Binding a mostly helical protein surface poses a mixed chemical problem. The greasy side chains on such a surface need to be covered by greasy side chains from the binder, while the charged and polar groups scattered among them lose their contacts with water and want a partner in return. The target here, the tail fiber assembly protein from Salmonella enterica, presents a site of this kind: alanine, valine, isoleucine and leucine lie alongside arginine, lysine, serine, threonine and glutamine. The binder is a 75-residue protein that folds as two helices joined by a short loop. Nothing below was measured: the complexes are computer models, and each verdict on binding is a prediction made from those modelled interfaces.

Target sequence: MSYHHGMPFDPQNTDVKETDQFGRKYATRYCTGTGQRDVFPSPIHATEAARIKAQEISVAVSQIVIVQTRLLTSPKDTELNKYLEDWRRYLLEMYDINPANAPQQVGLWPKKPTEV

Starting binder sequence: SIREDIRLFRRVYRRAREEFREAYEELIEAIRRANGEDPEQELARLEADYEELNFIMERQYRYALYLLLQRLRAA

Predicted complex (target, then binder):
């Protein structure tokens, strides 16, 4: 747990492989002073929030189209209909985010649906 | 229904575009009020970012709507 986004490169910290649900990289950093690893997700600022909102609206819209297509051949599939409603809810939750006042921590943003 | 989703997409897209424009206009005005570094380069960069996001959103909206309309006609 030793990396913050934007911190100087440290050759002893090689595990910059963490990606949040929006595809942003964050990583651990080995802190040579304490001998411990730090993990720090980058804050989401207003301009990046606008980009993420646009990206995630596109993701939700694409998923709704895909699920609607699957429902054409299985219209009474209860789990598939729930999955569609989950994506519609995600779309509306993203729609409601104001980029100027968006949550700065990724964990406070809406969570993507998962298909069971 | 597919028809309900078409209406939803239209509403969501219109509002999101309005919000993006408003957010960037507010940021531009804040930069103009600040006595920072050369604001002309920063303003040009922000306007380019805004235009790029608008272009991406328009393409995504049109493609998604096109796909839903195709599926509606097939239903």
């Amino acid at each position: 747990m030793s990396y913050h986004h934007g911190m100087p490169f440290d050759p002893q910290n090689t595990d910059v492989k963490e990606t949040d649900q929006f595809g942003r990289k964050y990583a651990t950093r080995y802190c040579t002073g304490t001998g411990q690893r730090d993990v720090f997700p980058s804050p989401i600022h207003a301009t990046e929030a606008a980009r993420i909102k646009a990206q995630e609206i596109s993701v939700a819209v694409s998923q709704i189209v895909i699920v609607q297509t699957r429902l054409l051949t299985s219209p009474k599939d209860t789990e598939l209909n729930k999955y569609l409603e989950d994506w519609r809810r995600y779309l509306l939750e993203m729609y409601d985010i104001n980029p100027a006042n968006a949550p700065q921590q990724v964990g406070l943003w809406p969570k993507k649906p998962t298909e069971v | 229904s597919i028809r309900e989703d078409i209406r939803l997409f239209r509403r969501v897209y219109r509002r999101a575009r309005e919000e993006f424009r408003e957010a960037y206009e507010e940021l531009i005005e804040a930069i103009r009020r600040a006595n920072g570094e050369d604001p002309e380069q920063e303003l040009a960069r922000l306007e380019a970012d805004y235009e790029e996001l608008n272009f991406i959103m328009e393409r995504q909206y049109r493609y998604a709507l096109y796909l839903l309309l195709q599926r509606l006609r097939a239903a």

On the target, the helical part of the site runs from Ala46 to Leu72 and picks up again from Arg88 to Tyr95, with Ile97 and Pro99 in loops beside it. The starting design had no reliably predicted placement on this surface. It was the first incumbent, the design against which a variant is judged, and its individual contacts could not be assigned.

The first variant carried Ser1Ala/Leu68Phe, and it came out behind in the prediction. Ser1 lies in the loop at the very start of the binder, and Leu68 lies late in helix 2. Neither the old side chains nor the new ones could be placed against the target with confidence. Phenylalanine is bulkier and flatter than leucine, so a poorer fit at 68 is a possible inference, but the two substitutions came together and the blame cannot be divided. The starting design remained the incumbent.

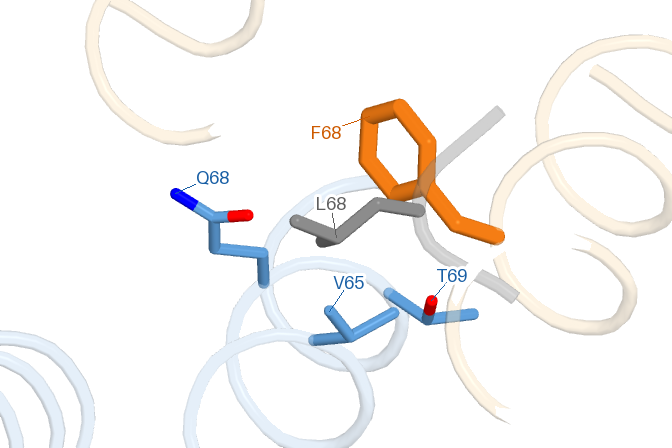
Close-up of Leu68Phe, with the old side chain gray, the new one orange and target residues Val65, Gln68 and Thr69 blue; the old binder is laid onto the new pose. Here and below, any dashes link polar atoms that lie close in one sampled model; some don't hold up in repeat predictions, and the text doesn't count them.

Leu68Ile, made alone, was level with the incumbent in the prediction, and the incumbent was kept. Leucine and isoleucine have the same number of carbons and differ only in where the chain branches. Position 68 had no dependable contacts before or after, but the near tie is what one might infer from exchanging two greasy side chains of equal size.

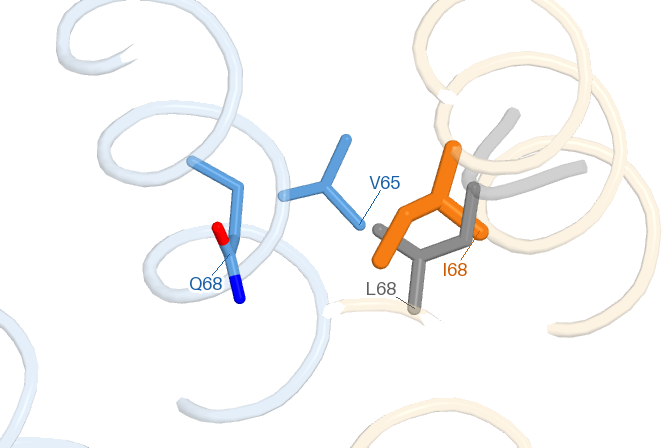
Close-up of Leu68Ile, with target residues Val65 and Gln68 drawn.

The variant with Val12Leu was predicted to bind less well than the incumbent, which stayed in place. Position 12 is in the first half of helix 1. The change kept the side chain greasy and made it one carbon longer. With no trustworthy pose on either side of the comparison, the contacts do not explain the loss; the extra length may simply have fitted poorly.

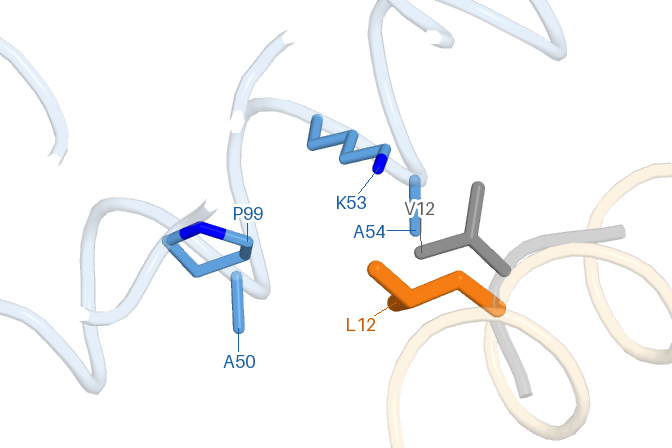
Close-up of Val12Leu, with target residues Ala50, Lys53, Ala54 and Pro99 drawn and the old binder laid onto the new pose.

Phe9Trp/Gln60Lys came next, and it too fell behind the incumbent in the prediction. Phe9 is in helix 1 and Gln60 is near the middle of helix 2. One substitution enlarged an aromatic ring system, while the other replaced a neutral polar side chain with a positively charged one. Neither position had a confident contact to compare, and nothing here separates the two effects. The starting design was carried forward again.

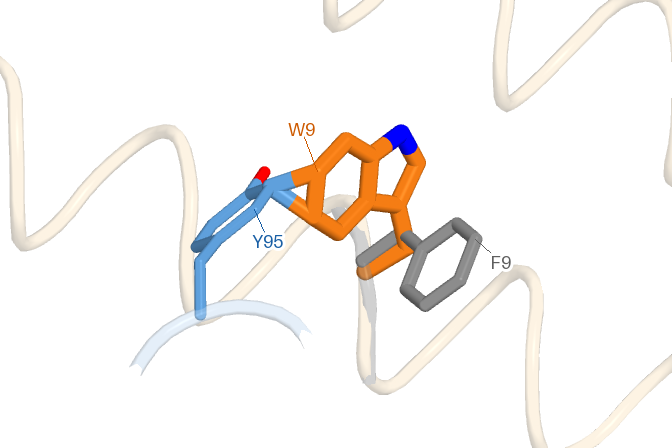
Close-up of Phe9Trp, with target residue Tyr95 drawn and the old binder laid onto the new pose.

With Leu8Arg, predicted binding was weaker, and the incumbent did not change. Leu8 sits early in helix 1, and the substitution put a long, positively charged side chain where a greasy one had been. The models gave no reliable contacts for either residue. A reasonable inference is that the position was better served by a side chain that does not need water around it.

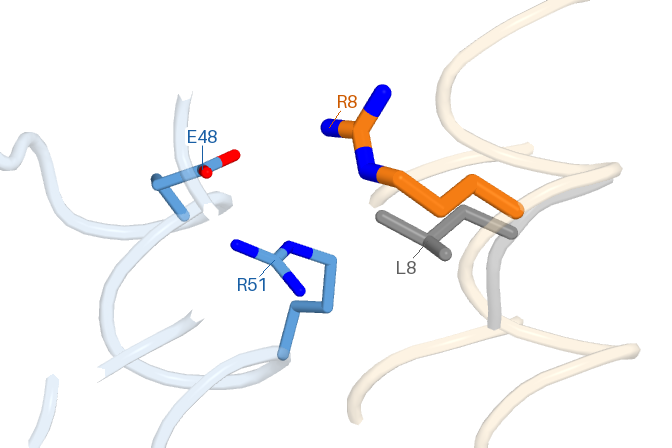
Close-up of Leu8Arg, with target residues Glu48 and Arg51 drawn and the old binder laid onto the new pose.

Asp5Asn/Leu53Tyr was ranked below the incumbent. Asp5 is near the start of helix 1, and Leu53 is in the first half of helix 2. The first substitution removed a negative charge while almost preserving shape; the second exchanged a greasy side chain for a larger aromatic one with a hydroxyl group. No dependable placement was available before or after, so the contacts could not show which change did the harm. The incumbent stood.

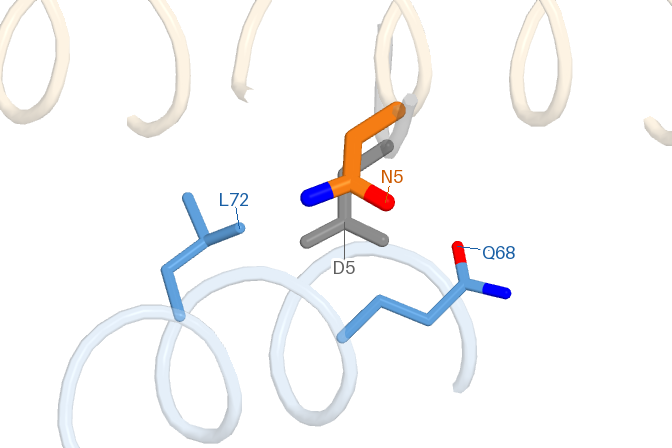
Close-up of Asp5Asn, with target residues Gln68 and Leu72 drawn and the old binder laid onto the new pose.

Position 5 was changed again, this time alone, in Asp5Gln. The variant came out behind in the prediction and was not carried forward. Glutamine is neutral and one carbon longer than aspartate. The interface around it remained unresolved in both designs, but the loss of negative charge is a plausible cause, and it is a feature shared with the asparagine variant.

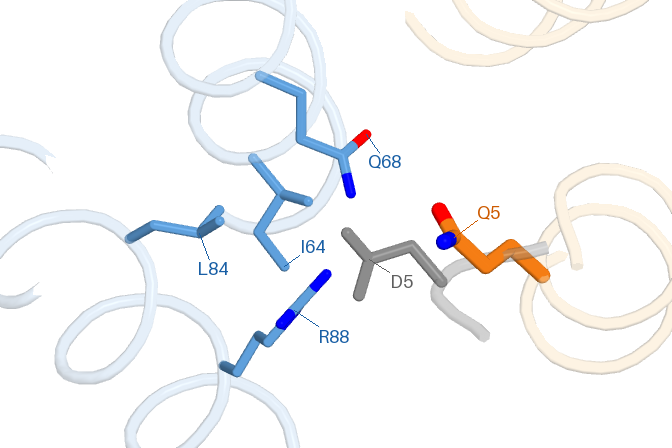
Close-up of Asp5Gln, with target residues Ile64, Gln68, Leu84 and Arg88 drawn.

Arg15Leu also gave weaker predicted binding than the incumbent, which was retained. Arg15 lies near the middle of helix 1. Leucine took away its positive charge and much of its reach, leaving a short greasy side chain. Neither residue could be assigned a trustworthy contact, so one can infer only that something about the arginine, either its charge or its length, was worth keeping.

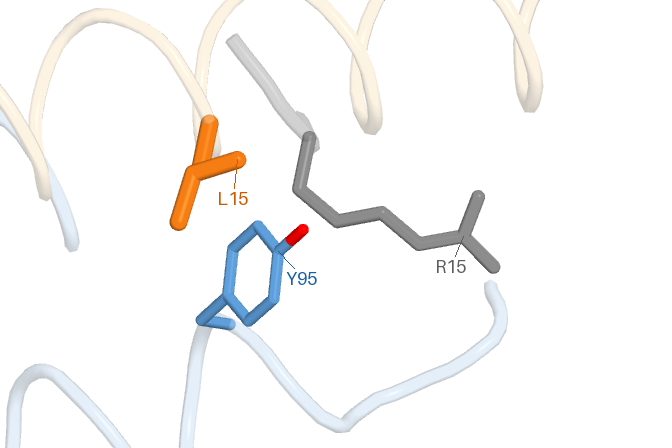
Close-up of Arg15Leu, with target residue Tyr95 drawn.

Ile2His, at the first turn of helix 1, fell behind the incumbent, and the starting design continued as the reference. Histidine is polar and carries a ring, whereas isoleucine is purely greasy. There was no confident pose for contacts to be read from, but the result would fit a position that prefers to shed water.

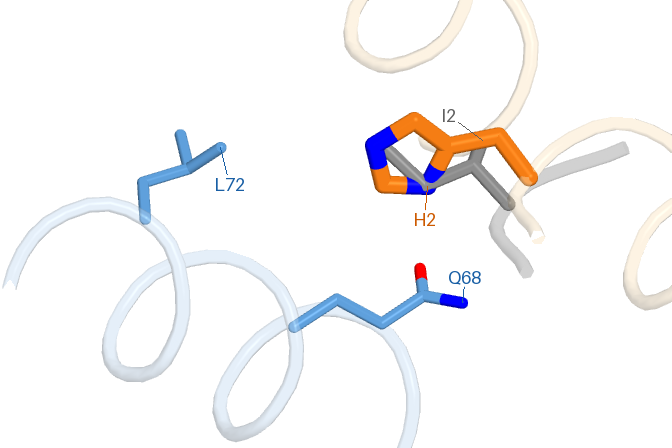
Close-up of Ile2His, with target residues Gln68 and Leu72 drawn.

Gln60Tyr was a second look at position 60, now without a companion, and its predicted binding was again weaker than the incumbent's. A large aromatic side chain replaced a flexible polar one. No contact could be assigned to either, and the modelled interface does not say why glutamine did better; tyrosine's bulk is one possibility. The incumbent was unchanged.

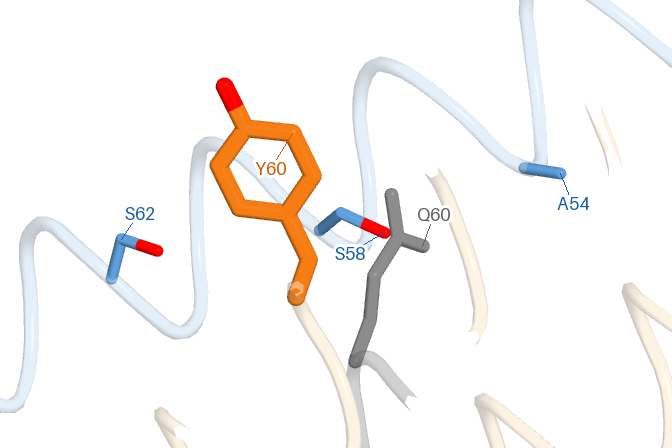
Close-up of Gln60Tyr, with target residues Ala54, Ser58 and Ser62 drawn.

The variant Phe55Ala/Gln60Glu was also outranked by the incumbent, which was kept. Both positions are in helix 2. At 55 a large aromatic side chain was cut back to a single methyl group, and at 60 a neutral side chain gained a negative charge. Neither design offered dependable contacts. The lost greasy surface at 55 could account for the drop, but so could the new charge at 60.

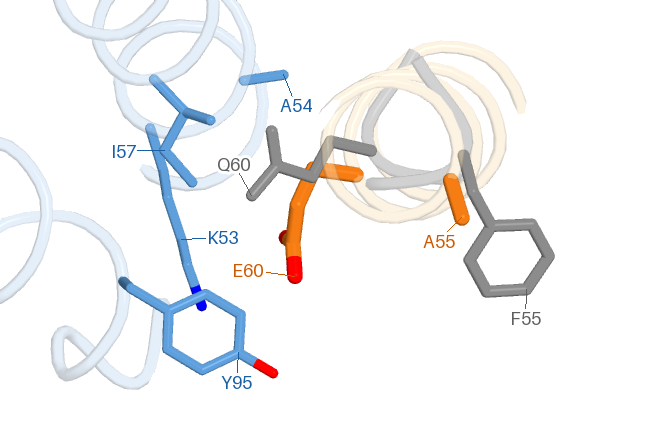
Close-up of Gln60Glu and Phe55Ala, with target residues Lys53, Ala54, Ile57 and Tyr95 drawn and the old binder laid onto the new pose.

Ala16Leu/Ala64Tyr came out far ahead in the prediction and became the new incumbent. Ala16 is near the middle of helix 1, and Ala64 is in the second half of helix 2. Neither alanine had a reliable contact beforehand. Afterward, Leu16 nestled against target residues Lys53, Ala54 and Ile57, and Tyr64 lay against Val61, Ser62 and Val65. The inference is that two small side chains had left greasy target surface uncovered and the larger ones filled it. The substitutions arrived as a pair, so the gain belongs to both together.

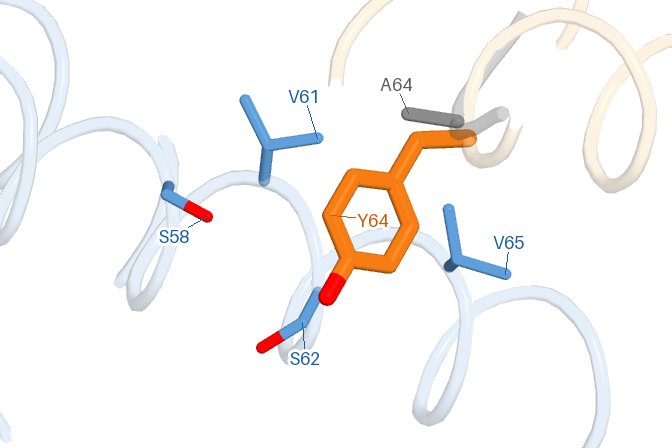
Close-up of Ala64Tyr, with target residues Ser58, Val61, Ser62 and Val65 drawn.

Leu8Phe/Leu27Ile, built on that incumbent, was predicted to be far weaker, and it was dropped. Leu8 had touched target Leu91; Phe8 reached Leu91, Leu92 and Tyr95. Position 27, near the end of helix 1, kept its contact with target Thr47. Binder Glu19 gained a contact with target Lys53, but three others vanished: Asp5 with Ile64, Phe9 with Val65, and Arg71 with Thr69. The bulkier ring at 8 may have shifted its neighbors, so that more local contact came at the expense of the wider interface, although the companion change at 27 keeps this uncertain.

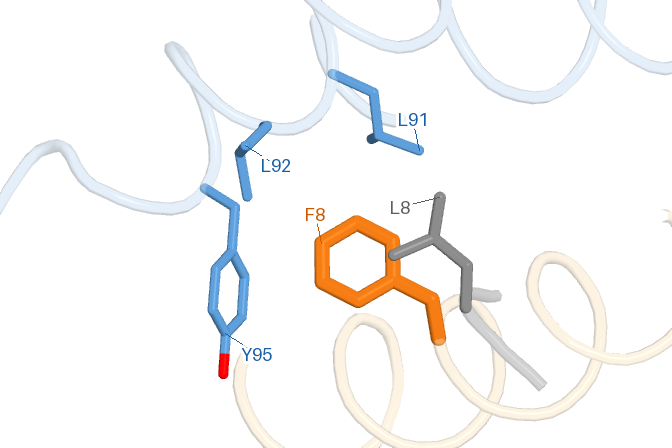
Close-up of Leu8Phe, with target residues Leu91, Leu92 and Tyr95 drawn.

Leu16Phe/Leu67Val fell far behind the incumbent in the prediction, and Leu16 and Leu67 were both kept. In the incumbent, Leu16 covered target Lys53, Ala54 and Ile57, while Leu67, on helix 2, rested on target Val65. With both substitutions in place, the model no longer gave a dependable placement, so no contacts could be credited to the new side chains. One was larger than before and the other smaller, and either misfit could have been responsible.

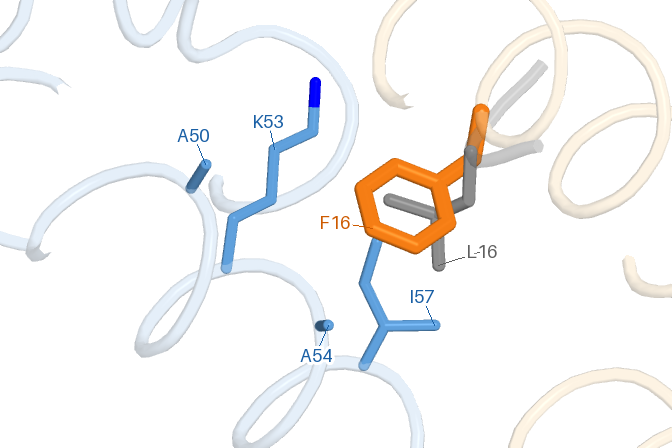
Close-up of Leu16Phe, with target residues Ala50, Lys53, Ala54 and Ile57 drawn.

Leu53Phe came out ahead in the prediction and replaced the incumbent. Leu53, on helix 2, had lain against target Arg51. Phe53 instead made its contact with target Ala54. The broader aromatic face probably suited the small, greasy alanine, and here the substitution was alone, so the gain can be assigned to it. The earlier tyrosine at this position had been tested only beside Asp5Asn and in a design without a reliable pose, so the two results do not conflict.

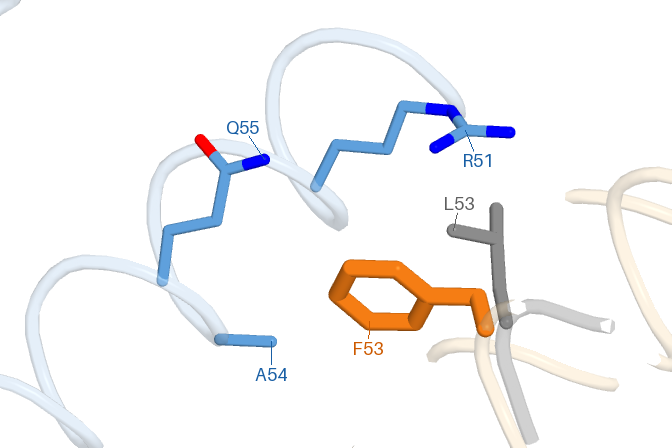
Close-up of Leu53Phe, with target residues Arg51, Ala54 and Gln55 drawn.

Tyr13Ile was predicted to bind far less well, and the incumbent with Phe53 held its place. Tyr13, in helix 1, had been in contact with target Val61; Ile13 had no lasting contact with the target. Binder Tyr61 gained contacts with target Ile57 and Ser58, including a hydrogen bond from its side chain to the backbone of Ser58. Contacts from Phe9 to Val65 and from Ala23 to Ala46 were lost. Isoleucine's smaller size and missing ring likely left it short of the surface, and the new contacts did not make up for that in the prediction.

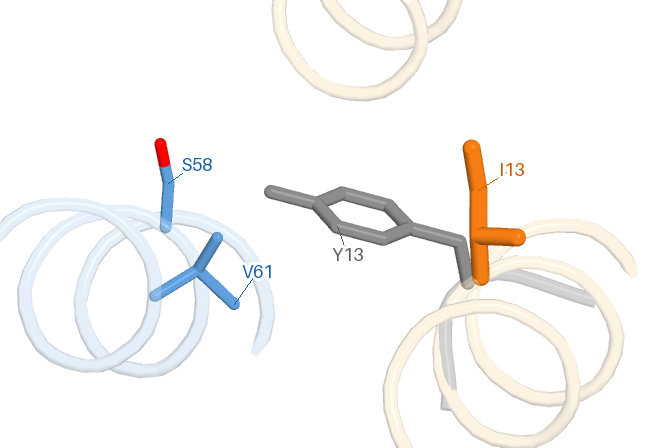
Close-up of Tyr13Ile, with target residues Ser58 and Val61 drawn.

Arg15Met lagged behind the incumbent and was not carried forward. Arg15 had lain along target Tyr95, and Met15 still did. The only other listed difference was the loss of the contact between binder Ala23 and target Ala46. Methionine is long and flexible but uncharged, so the missing positive charge is a possible reason, one that would also fit the earlier leucine result. The contacts themselves do not settle it.

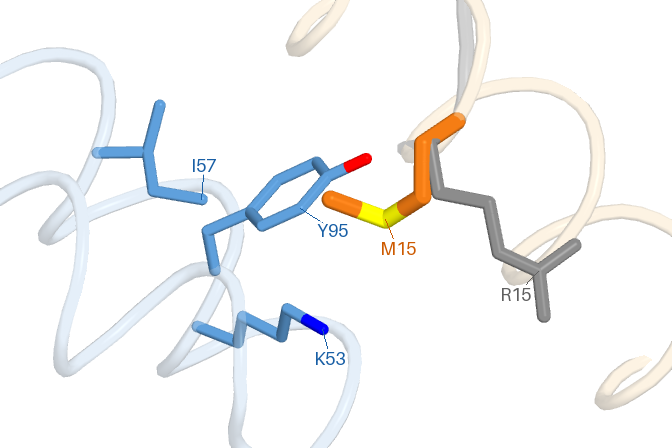
Close-up of Arg15Met, with target residues Lys53, Ile57 and Tyr95 drawn.

Asp49Trp brought a large drop in predicted binding, and the incumbent was retained. Asp49, near the start of helix 2, had made only marginal contact with target Arg51. With tryptophan there, the complex no longer had a trustworthy placement. The substitution removed a negative charge near a positive target residue and added a great deal of bulk; either could have contributed.

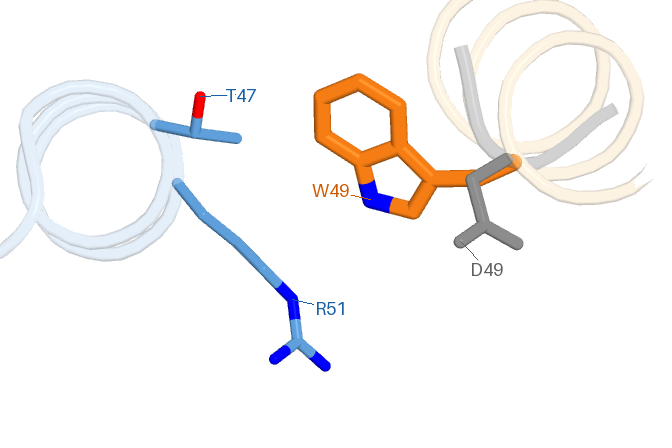
Close-up of Asp49Trp, with target residues Thr47 and Arg51 drawn.

Phe20Tyr came out ahead in the prediction and became the incumbent. Phe20, in helix 1, had lain against target Ala50 and Arg51. Tyr20 touched Thr47 and Arg51 and also formed a hydrogen bond to Arg51. Elsewhere, the backbone of binder Asp49 hydrogen-bonded to Arg51, Glu52 formed a salt bridge with the same arginine, and Arg71 reached Val65. Contacts from Tyr13 to Val61, Leu27 to Thr47 and Tyr64 to Val65 disappeared. The likely benefit was tyrosine's hydroxyl, which let an aromatic side chain also satisfy a polar, charged neighbor.

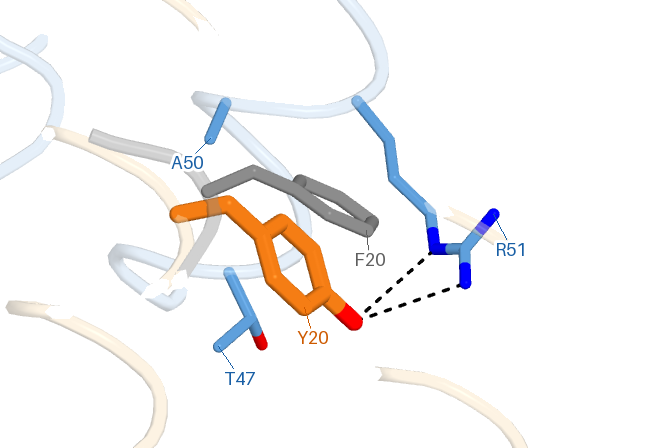
Close-up of Phe20Tyr, with target residues Thr47, Ala50 and Arg51 drawn.

That variant was the overall best. It carries Ala16Leu, Ala64Tyr, Leu53Phe and Phe20Tyr, ranks far ahead of the starting design in the prediction, and has a confidently modelled interface.

Final binder sequence: SIREDIRLFRRVYRRLREEYREAYEELIEAIRRANGEDPEQELARLEADYEEFNFIMERQYRYYLYLLLQRLRAA

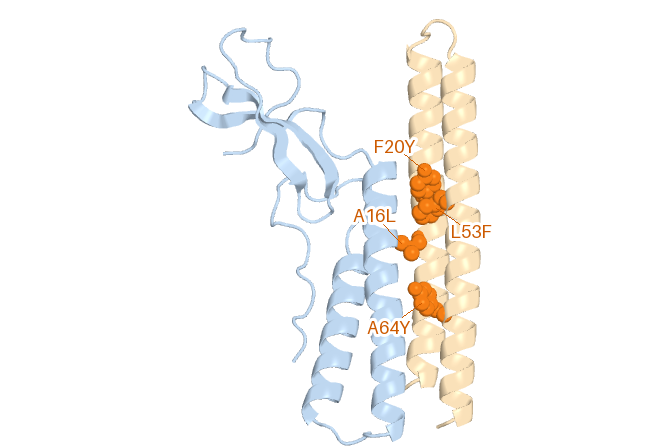
The whole final complex, with the target pale blue, the binder pale orange and the side chains that differ from the start shown as orange spheres.

What this target wants, according to the predictions, is a greasy center with charged and polar partners around it. On helix 1 of the binder, Ile2, Leu8, Phe9, Val12 and Leu16 supply much of the greasy contact. Phe9 meets target Val61, Ile64, Val65 and Leu91, while Leu16 covers Lys53, Ala54 and Ile57. The predictions favored keeping position 8 greasy but no larger than leucine, though the phenylalanine result there came with a second change. They favored valine over leucine at 12 and isoleucine over histidine at 2. At 16, leucine belonged to a winning pair and phenylalanine to a losing one, so medium size is a sensible but unproven choice.

Helix 2 adds Phe53 against target Arg51 and Ala54, Tyr64 against Val61 and Ser62, and Leu67 and Leu68 against Val65. Phenylalanine at 53 is supported by a substitution made alone; tyrosine at 64 is supported only as part of a pair. Isoleucine was as good as leucine at 68 in the starting design.

The charged target residues call for matched partners. In the final model, binder Asp5 forms a salt bridge with target Arg88 and a hydrogen bond to Gln68, which fits the losses seen with both neutral replacements, one of them tested alone. Glu19 pairs with Lys53, and Glu52 with Arg51. Tyr20 adds its hydrogen bond to Arg51, and Arg71 hydrogen-bonds to Thr69. Arg15 lies against Tyr95, and both uncharged replacements there did worse.

The predictions advise against putting a positive charge at position 8, tryptophan at 49 or isoleucine at 13, although Tyr13 has no listed contact in the final model. Gln60 has none either, yet all three of its replacements ranked lower, two of them alongside other changes; leaving it alone is the cautious choice. The broader lesson is to judge a substitution by the whole interface, because a side chain can gain contacts of its own while the predicted binding gets worse.